The binder covers a surface made of short strands and neighbouring loops, rich in histidine, proline and tyrosine, on a CHCC-type zinc finger domain-containing protein from Alphaproteobacteria. It is a 121-residue nanobody, numbered sequentially along its chain rather than by an antibody scheme. None of these binders has been made or assayed, and all structures and outcomes are computed.

Target: MLECTSLYQNNKGETLEKLPKITNDEGKKRIVISYKKFNCLGASPPHDHPHIYLDMGEKEDIICPYCGTNFEYKA

Starting nanobody: QVQLVESGGRLVQTGGSLRLSCAASGDLGYVVQGGWFRQAPGKEREFVAAIDWIEDRPYYADSVAGRFTISRDNAKNTVALQMNSLKPEDTAIYYCAAILDYKGGHGKLYWGQGTQVTVSS

Structure prediction before any mutation:
């Protein structure tokens, strides 16, 4: 049980599967969000890319390496 | 450190087939996704295909779906890309990539050096 959940937690104990999941079906170059940690899917299945955990850290933006979407943080 | 080396790129005719392979070394216990990207002259690097190692599920860009097949190559402990029905538009440098889990990568890709694929008319 604990072994199965370790892949879904970061080094601060946060559960990754409960983070927001974001798609960009419209192909927007930029998406503004109110949080810094999330999963990018690229598009809705079956057109999604591998689901990737993104963490802006101290920065105010991050670019998804699969789809190129620029995610910007605004509180 | 994971080191990635691609092989198999060459010149082929339109409609032809080609298989790319990617050799990885180092600690694969932290790699959660592996796949292929490509960059054509004058264009941005784009996603081609990947497989998630936990789900064991393949993913494809719309431009290659139905023509390309990604697989894990157990003999080489790598990923391979079978490319069928090749078009001149598939001409690019193909890069193998690996993504580490949240402990090591946080959305960062590690790249190989690339292998050239050229599809002639």
């Amino acid at each position: 049980m604990l072994e199965c959940t370790s892949l879904y937690q970061n080094n601060k104990g946060e559960t990754l599967e409960k983070l927001p999941k974001i798609t960009n079906d419209e192909g927007k170059k930029r998406i503004v969000i109110s949080y810094k940690k999330f999963n990018c899917l690229g598009a809705s299945p079956p057109h999604d890319h591998p689901h990737i955990y993104l963490d802006m850290g101290e920065k105010e933006d991050i670019i998804c390496p699969y789809c190129g979407t620029n995610f910007e943080y605004k509180a | 450190q994971v080191q990635l080396v691609e092989s198999g790129g060459r010149l082929v005719q339109t409609g032809g087939s080609l298989r790319l392979s990617c050799a990885a070394s180092g600690d694969l216990g932290y790699v959660v996704q592996g796949g292929w990207f490509r960059q054509a002259p004058g264009k941005e690097r784009e996603f081609v295909a990947a497989i998630d190692w936990i789900e064991d599920r393949p993913y494809y860009a719309d431009s290659v779906a139905g023509r390309f097949t990604i697989s894990r190559d157990n003999a080489k402990n790598t990923v391979a890309l079978q490319m069928n029905s090749l078009k001149p538009e598939d001409t690019a440098i193909y890069y193998c990539a690996a993504i580490l889990d949240y402990k090591g990568g946080h959305g960062k890709l590690y790249w190989g050096q690339g292998t050239q694929v050229t599809v002639s008319s």

At the outset, the binder's F47, A50 and Y59 gather around target P50, with F47 and Y59 also meeting target H49. Binder R57 forms a salt bridge with target D48, D62 hydrogen-bonds to target H47, and Q33 to target Y66 and the H51 backbone. The target's P65 and Y66 rest against framework residue F37, while CDR3 reaches target I52, Y53, P65 and Y66. Each mutant carries replacements in the binder and is compared with the parent, meaning the best design up to that point.

Swapping in Y59R/I99M is predicted to leave the nanobody a weaker binder. In the parent, Y59 of CDR2 lies along target D48, H49 and P50, and I99 of CDR3 touches target I52 and Y66. Both new side chains are more flexible, and the mutant has no reliable modelled pose. Either replacement could be responsible, and neither is kept.

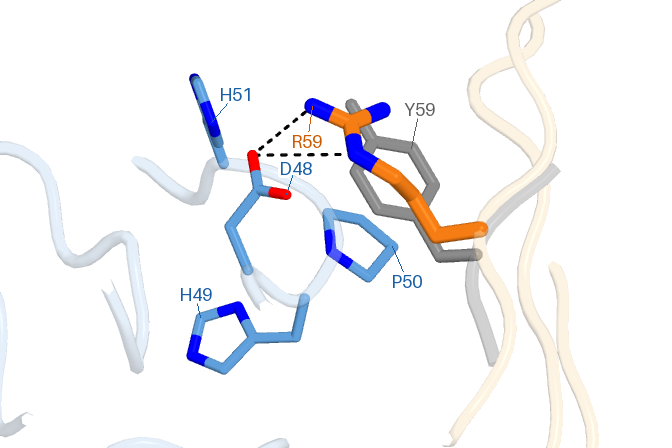
Y59R beside target D48, H49, P50 and H51, with the old side chain gray, the new one orange and target residues blue. The close-ups each come from a single predicted structure, whose polar contacts are dashed; a bond that most other predictions lack is treated as absent in the text.

In silico, G104F/H106P should raise affinity for the target. In CDR3, H106 only grazes target Y53 and D55, whereas P106 sits against both; position 104 makes no lasting contact either way. Binder Y102 gains a hydrogen bond to the target's Y53 backbone, and V32 and I54 reach target Y8, although Q33 loses its packing with target Y66. Proline may stiffen the loop usefully, but its share cannot be separated from that of F104. This mutant becomes the parent.

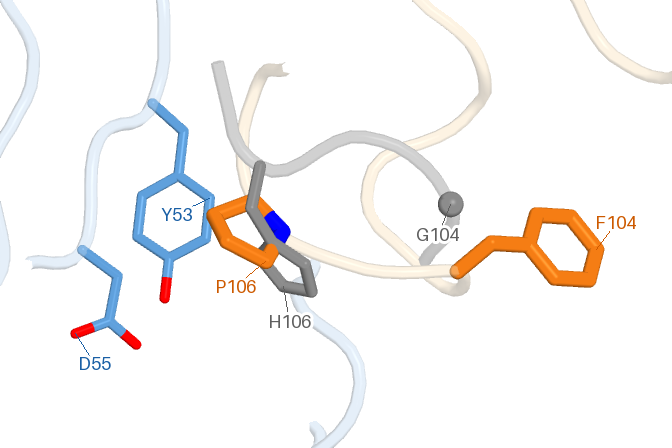
H106P and G104F, with target Y53 and D55.

For R57E/Y102N, the computed result is much weaker binding. The binder's R57 pairs with target D48, so glutamate would put like charges where a salt bridge was. Asparagine at 102 removes a ring that contacts target Y8, L16 and Y53. Both are plausible costs, but no dependable complex emerges to distinguish them. The parent is retained.

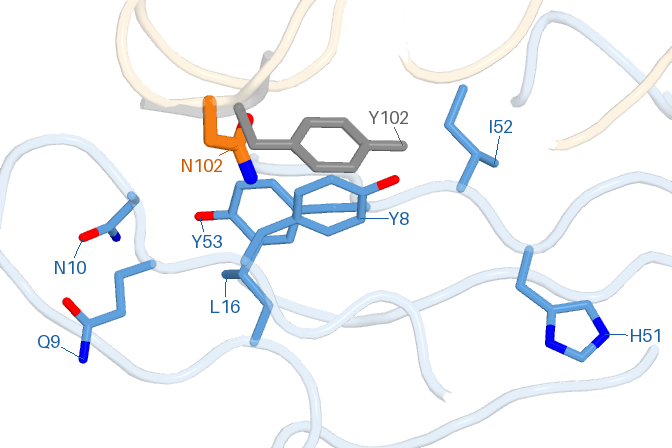
Y102N near target Y8, Q9, N10, L16, H51, I52 and Y53.

V32T/D52Y seems, in the model, to hurt binding badly. Both binder positions face target Y8 in the parent, V32 of CDR1 through packing and D52 of CDR2 through a hydrogen bond. Tyrosine may be too bulky to replace that small carboxylate, though the mutant's placement is too uncertain to show this or to clear threonine. The pair is dropped.

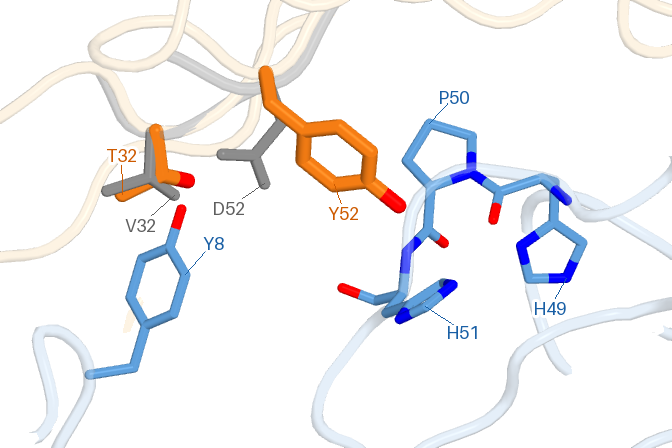
D52Y and V32T laid onto the parent's pose, with target Y8, H49, P50 and H51.

Introduced into the parent, D52I/I99G produces a large predicted loss in binding. Isoleucine cannot supply the hydrogen bond from binder D52 to target Y8, and glycine removes the side chain that meets target I52 and Y66. The mutant cannot be placed with confidence and is discarded. Both losses of D52 go with poor outcomes, but each has a companion replacement.

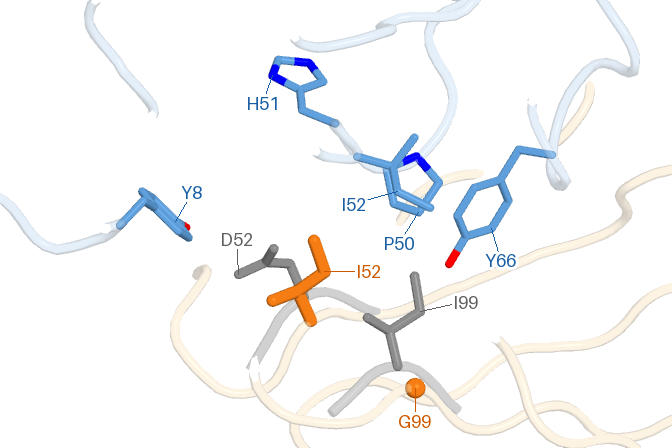
D52I and I99G, with target Y8, P50, H51, I52 and Y66.

The Y59E variant is predicted to engage the target far less strongly than the parent does. This lone replacement exchanges the ring lying across target D48, H49 and P50 for a carboxylate, and no convincing pose remains. Lost ring packing is a likely cause, perhaps compounded by repulsion from target D48. Y59 stays.

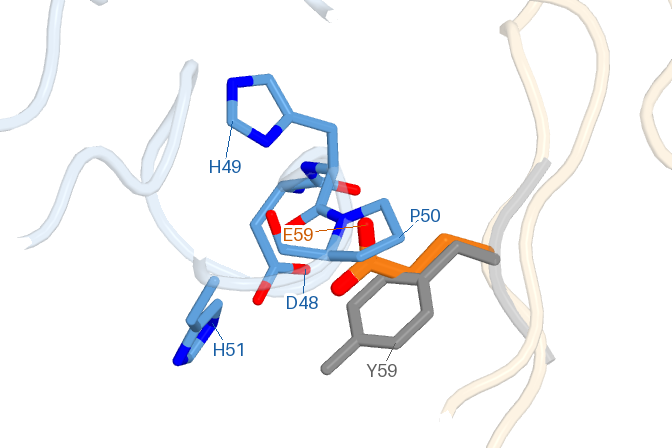
Y59E laid onto the parent's pose, with target D48, H49, P50 and H51.

With I99N/D101T swapped in, the nanobody is expected to be a stronger binder. N99 only brushes target I52 and Y66, which I99 contacted fully, and position 101 has no persistent target contact before or after. Binder L109 gains target Y66, while V32 leaves target Y8 and Y102 leaves target Y8 and L16. These contacts do not explain the gain, though they show that a hydrophobic residue at 99 is not required. Both replacements are carried forward.

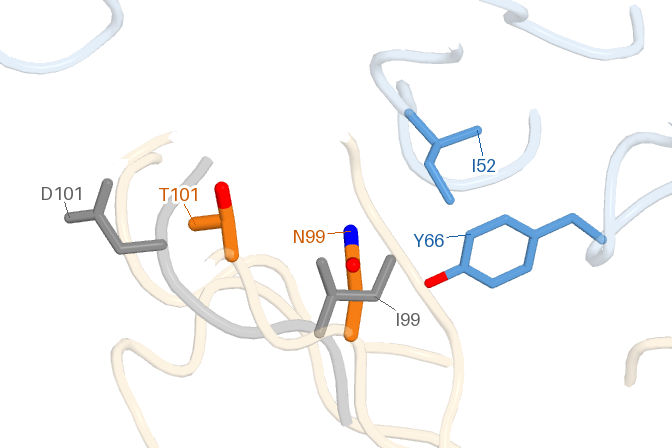
I99N and D101T, with target I52 and Y66.

In silico, I54Y/L109Y should lower affinity sharply. Binder position 54 meets target Y8 with either side chain. Y109 keeps the leucine's contacts with target P65 and Y66, adding I52 and a hydrogen bond to Y66. Elsewhere, however, F47 loses target H49, D62 its hydrogen bond to target H47, and G107 its backbone hydrogen bond with target Y53. The added bulk may buy local contact at the expense of overall fit, and the parent stands.

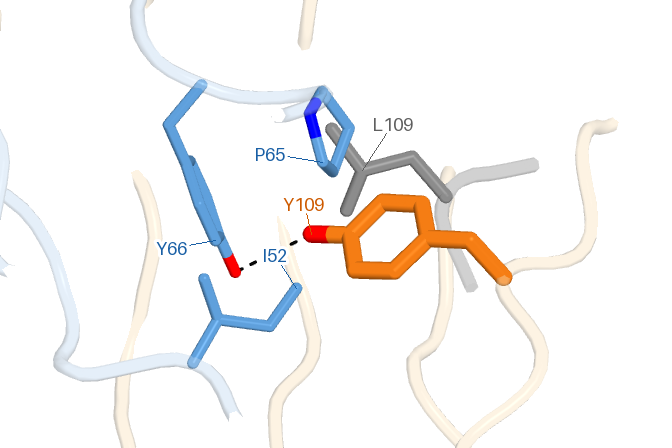
L109Y, with target I52, P65 and Y66.

Computed for P106Q/L109I: much weaker binding to the target. Q106 retains target Y53 but not D55, I109 still meets target P65 and Y66, and the binder shifts position. Losing proline's backbone constraint or moving the branch point of the side chain at 109 could each unsettle CDR3. Neither replacement is adopted.

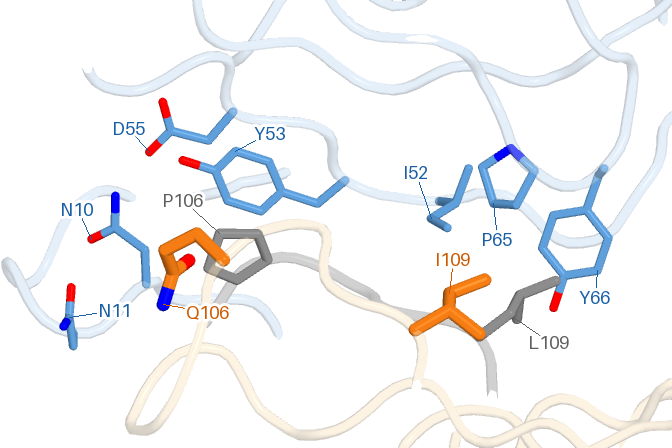
P106Q and L109I, with target N10, N11, I52, Y53, D55, P65 and Y66.

A50Q/P106Y appears very harmful to predicted binding. The binder's small A50 sits directly against target P50, where glutamine may not fit, and tyrosine replaces the compact proline lying on target Y53 and D55. Crowding is conceivable at either site, but the model finds no trustworthy arrangement. The parent is unchanged.

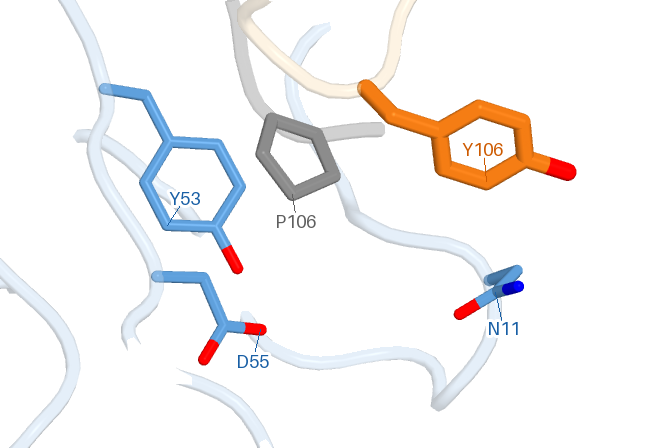
P106Y laid onto the parent's pose, with target N11, Y53 and D55.

Placed in the parent, Y59F/P106V gives a predicted loss in binding. F59 preserves the packing with target D48, H49 and P50. V106 keeps target Y53 and D55 and adds L54, while binder I54 picks up target L7. The contacts offer no explanation; the missing tyrosine hydroxyl or a looser CDR3 may matter. The mutant is set aside.

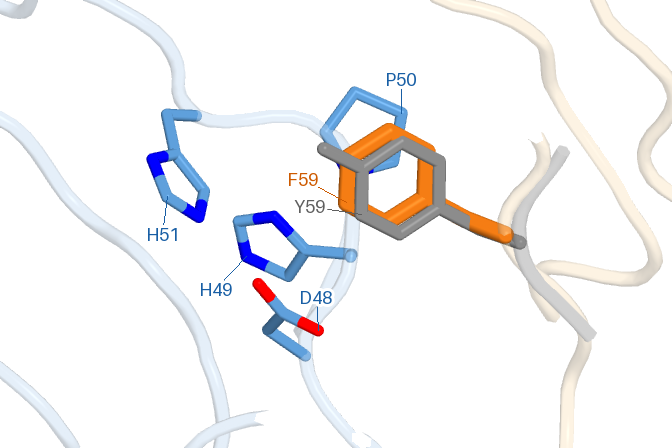
Y59F, with target D48, H49, P50 and H51.

The Y59L variant binds far less strongly than the parent in the calculation. Leucine is hydrophobic but lacks the flat face that Y59 presents to target D48, H49 and P50, and the complex is no longer well defined. Together with Y59E, this suggests that the site needs the shape of the ring, beyond hydrophobicity alone. Tyrosine is kept.

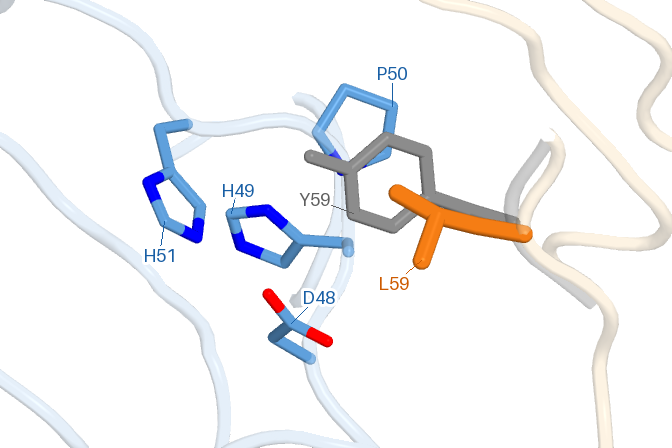
Y59L, with target D48, H49, P50 and H51.

Swapping in Y30F/L109V is predicted to make a much weaker binder. In CDR1, Y30 touches target L7, whereas F30 holds no stable contact. The shorter V109 reaches target P65 but not Y66. The binder moves and G107 loses its backbone hydrogen bond with target Y53, which may be part of the cost. Both replacements are rejected.

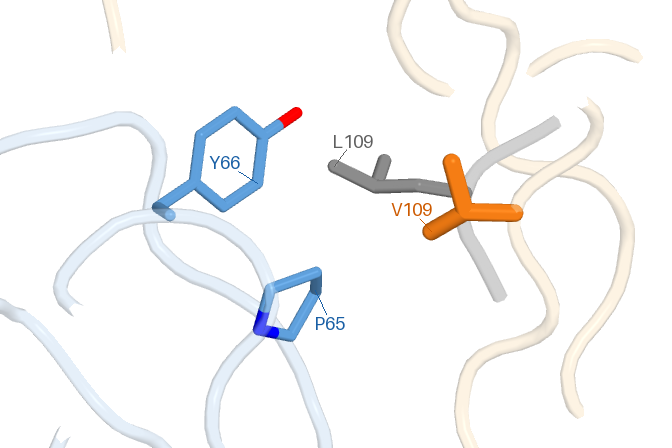
L109V, with target P65 and Y66.

In silico, V32D should increase affinity. Binder V32 has no regular target contact in this parent, and D32 just reaches target N11. The pose shifts, bringing Y30 against target N11 and N99 against target I52, while L109 gives up target Y66. Aspartate may suit this polar edge better than valine, with the benefit probably arising from the reseated binder more than from its own faint contact. V32D joins the parent.

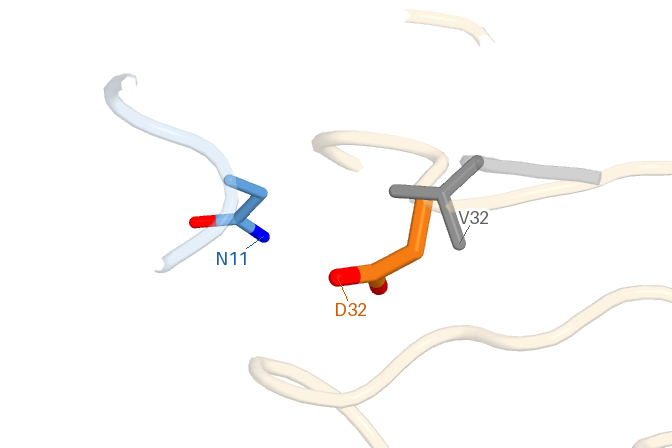
V32D, with target N11.

For G105R/G107S, the computation gives far weaker binding. Binder position 105 stays clear of the target, but the backbone hydrogen bond between G107 and target Y53 gives way to a glancing contact from serine. The binder shifts: W111 gains target P65, while F47 loses target H49 and P50, and A50 also leaves P50. The glycines may permit a loop shape that the backbone pairing needs, and both are retained.

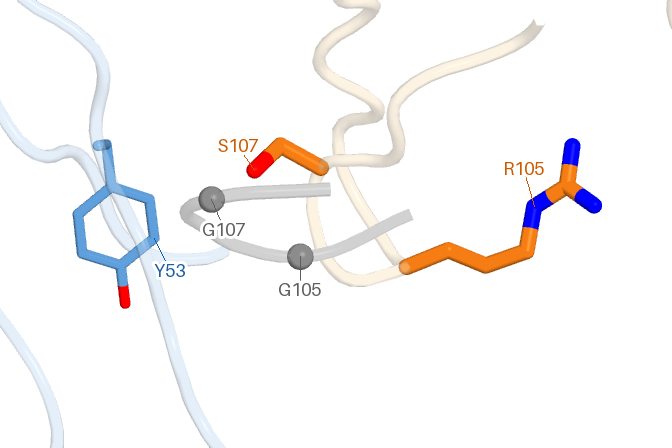
G107S and G105R near target Y53, with the parent laid onto the mutant's pose.

K103Y/G105R seems to hurt binding in the model. Neither CDR3 position contacts the target consistently, before or after, so the interface does not account for the result. An effect on loop conformation is possible, and R105 is shared with the preceding mutant, but it is never examined alone. The parent remains.

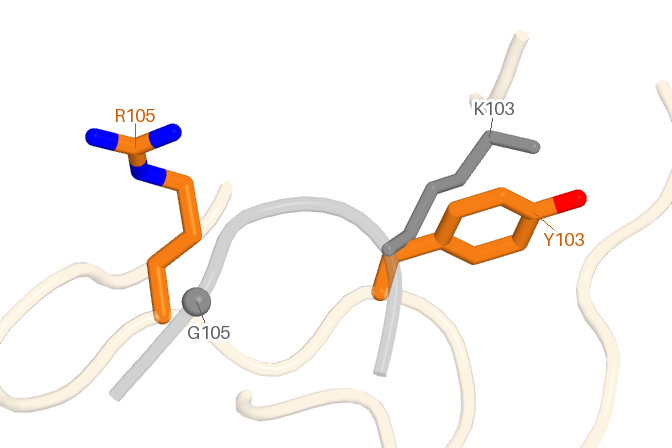
K103Y and G105R, with no target residue close enough to be drawn.

Introducing Y30N/Y59H produces a large computed loss in binding. N30 gives up the contacts of Y30 with target N11 and K12. H59 still lies against target H49 and P50 and hydrogen-bonds to the backbone of D48 and H49, but it loses tyrosine's packing with D48 and H51. Binder D62 also stops packing with target H47. The new hydrogen bonds apparently cannot offset the lost surface, and the pair is not kept.

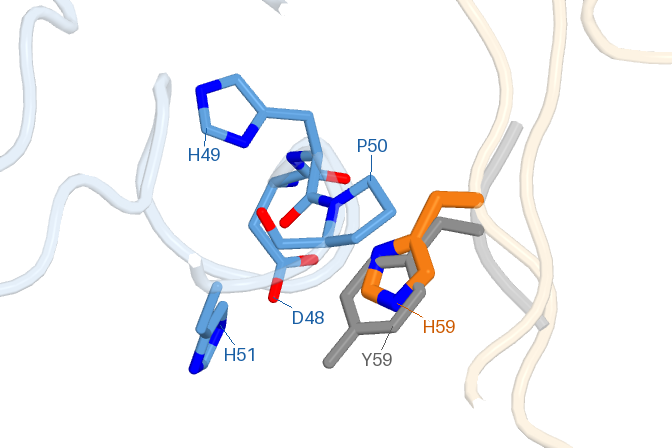
Y59H, with target D48, H49, P50 and H51.

The R57Y/Y59T variant is expected to hold the target much less strongly than the parent does. It removes both the salt bridge to target D48 and the ring spanning target D48 to H51, and yields no credible pose. The outcome agrees with the other replacements at these CDR2 positions without apportioning the loss. R57 and Y59 stay.

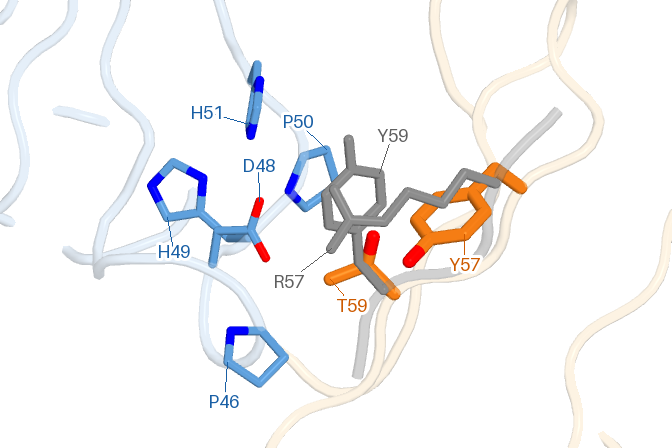
Y59T and R57Y, with target P46, D48, H49, P50 and H51.

Swapping in N99A/L109Y should, by prediction, leave a far weaker binder. Alanine shortens the side chain that meets target I52, and tyrosine enlarges the one resting on target P65. The binding mode becomes uncertain. This is consistent with the earlier Y109 mutant, although A99 may contribute, and neither replacement is taken up.

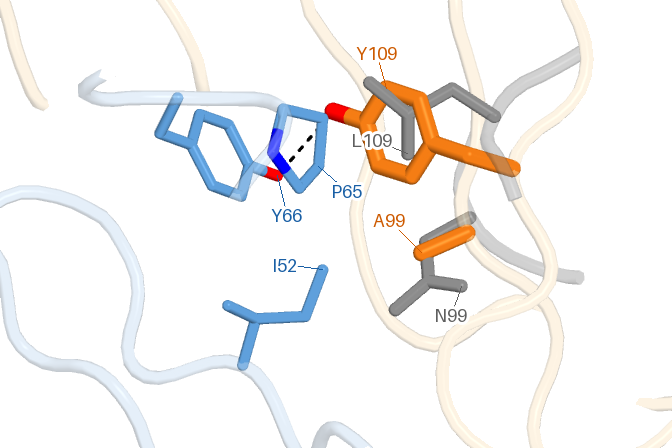
L109Y and N99A, with target I52, P65 and Y66.

The best design overall is V32D/I99N/D101T/G104F/H106P. Its predicted binding is far better than that of the starting nanobody, and its modelled interface is of moderate confidence.

Final nanobody: QVQLVESGGRLVQTGGSLRLSCAASGDLGYVDQGGWFRQAPGKEREFVAAIDWIEDRPYYADSVAGRFTISRDNAKNTVALQMNSLKPEDTAIYYCAANLTYKFGPGKLYWGQGTQVTVSS

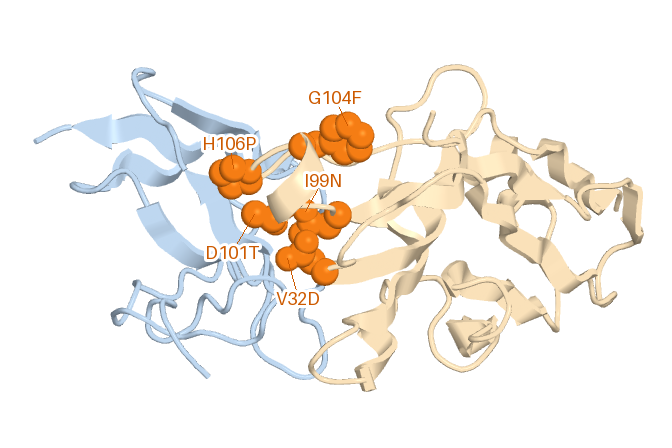
The final complex, with the target pale blue, the binder pale orange and side chains that differ from the start as orange spheres.

The predictions favor a binder that keeps a close fit around the target's H47 to H51 loop. Tyrosine at binder position 59 has the firmest support, since every mutant lacking it fares worse, including the lone replacements with glutamate and leucine. Beside it, the favored design has a positive R57 for target D48, a small A50 against target P50, and the unchanged D52, though these are only varied in pairs. Binder Q33, F37, F47 and D62 supply hydrogen bonds and aromatic packing to this loop and to target P65 and Y66, but are never varied.

Along the target strand, the models favor proline at binder 106 against Y53 and D55, glycine at 107 for backbone pairing with Y53, and asparagine at 99 beside I52, introduced together with T101. Leucine at 109 suits target P65, as mutants with larger, smaller or differently branched residues all do worse, always alongside another replacement. Near target N11 and K12, the preferred combination is the binder's Y30 and Y102 with a small, polar D32. The predictions argue against removing the ring at 59 or the charge at 57, replacing the CDR3 glycines at 105 and 107, and adding bulk that gains local contacts while loosening the rest of the interface.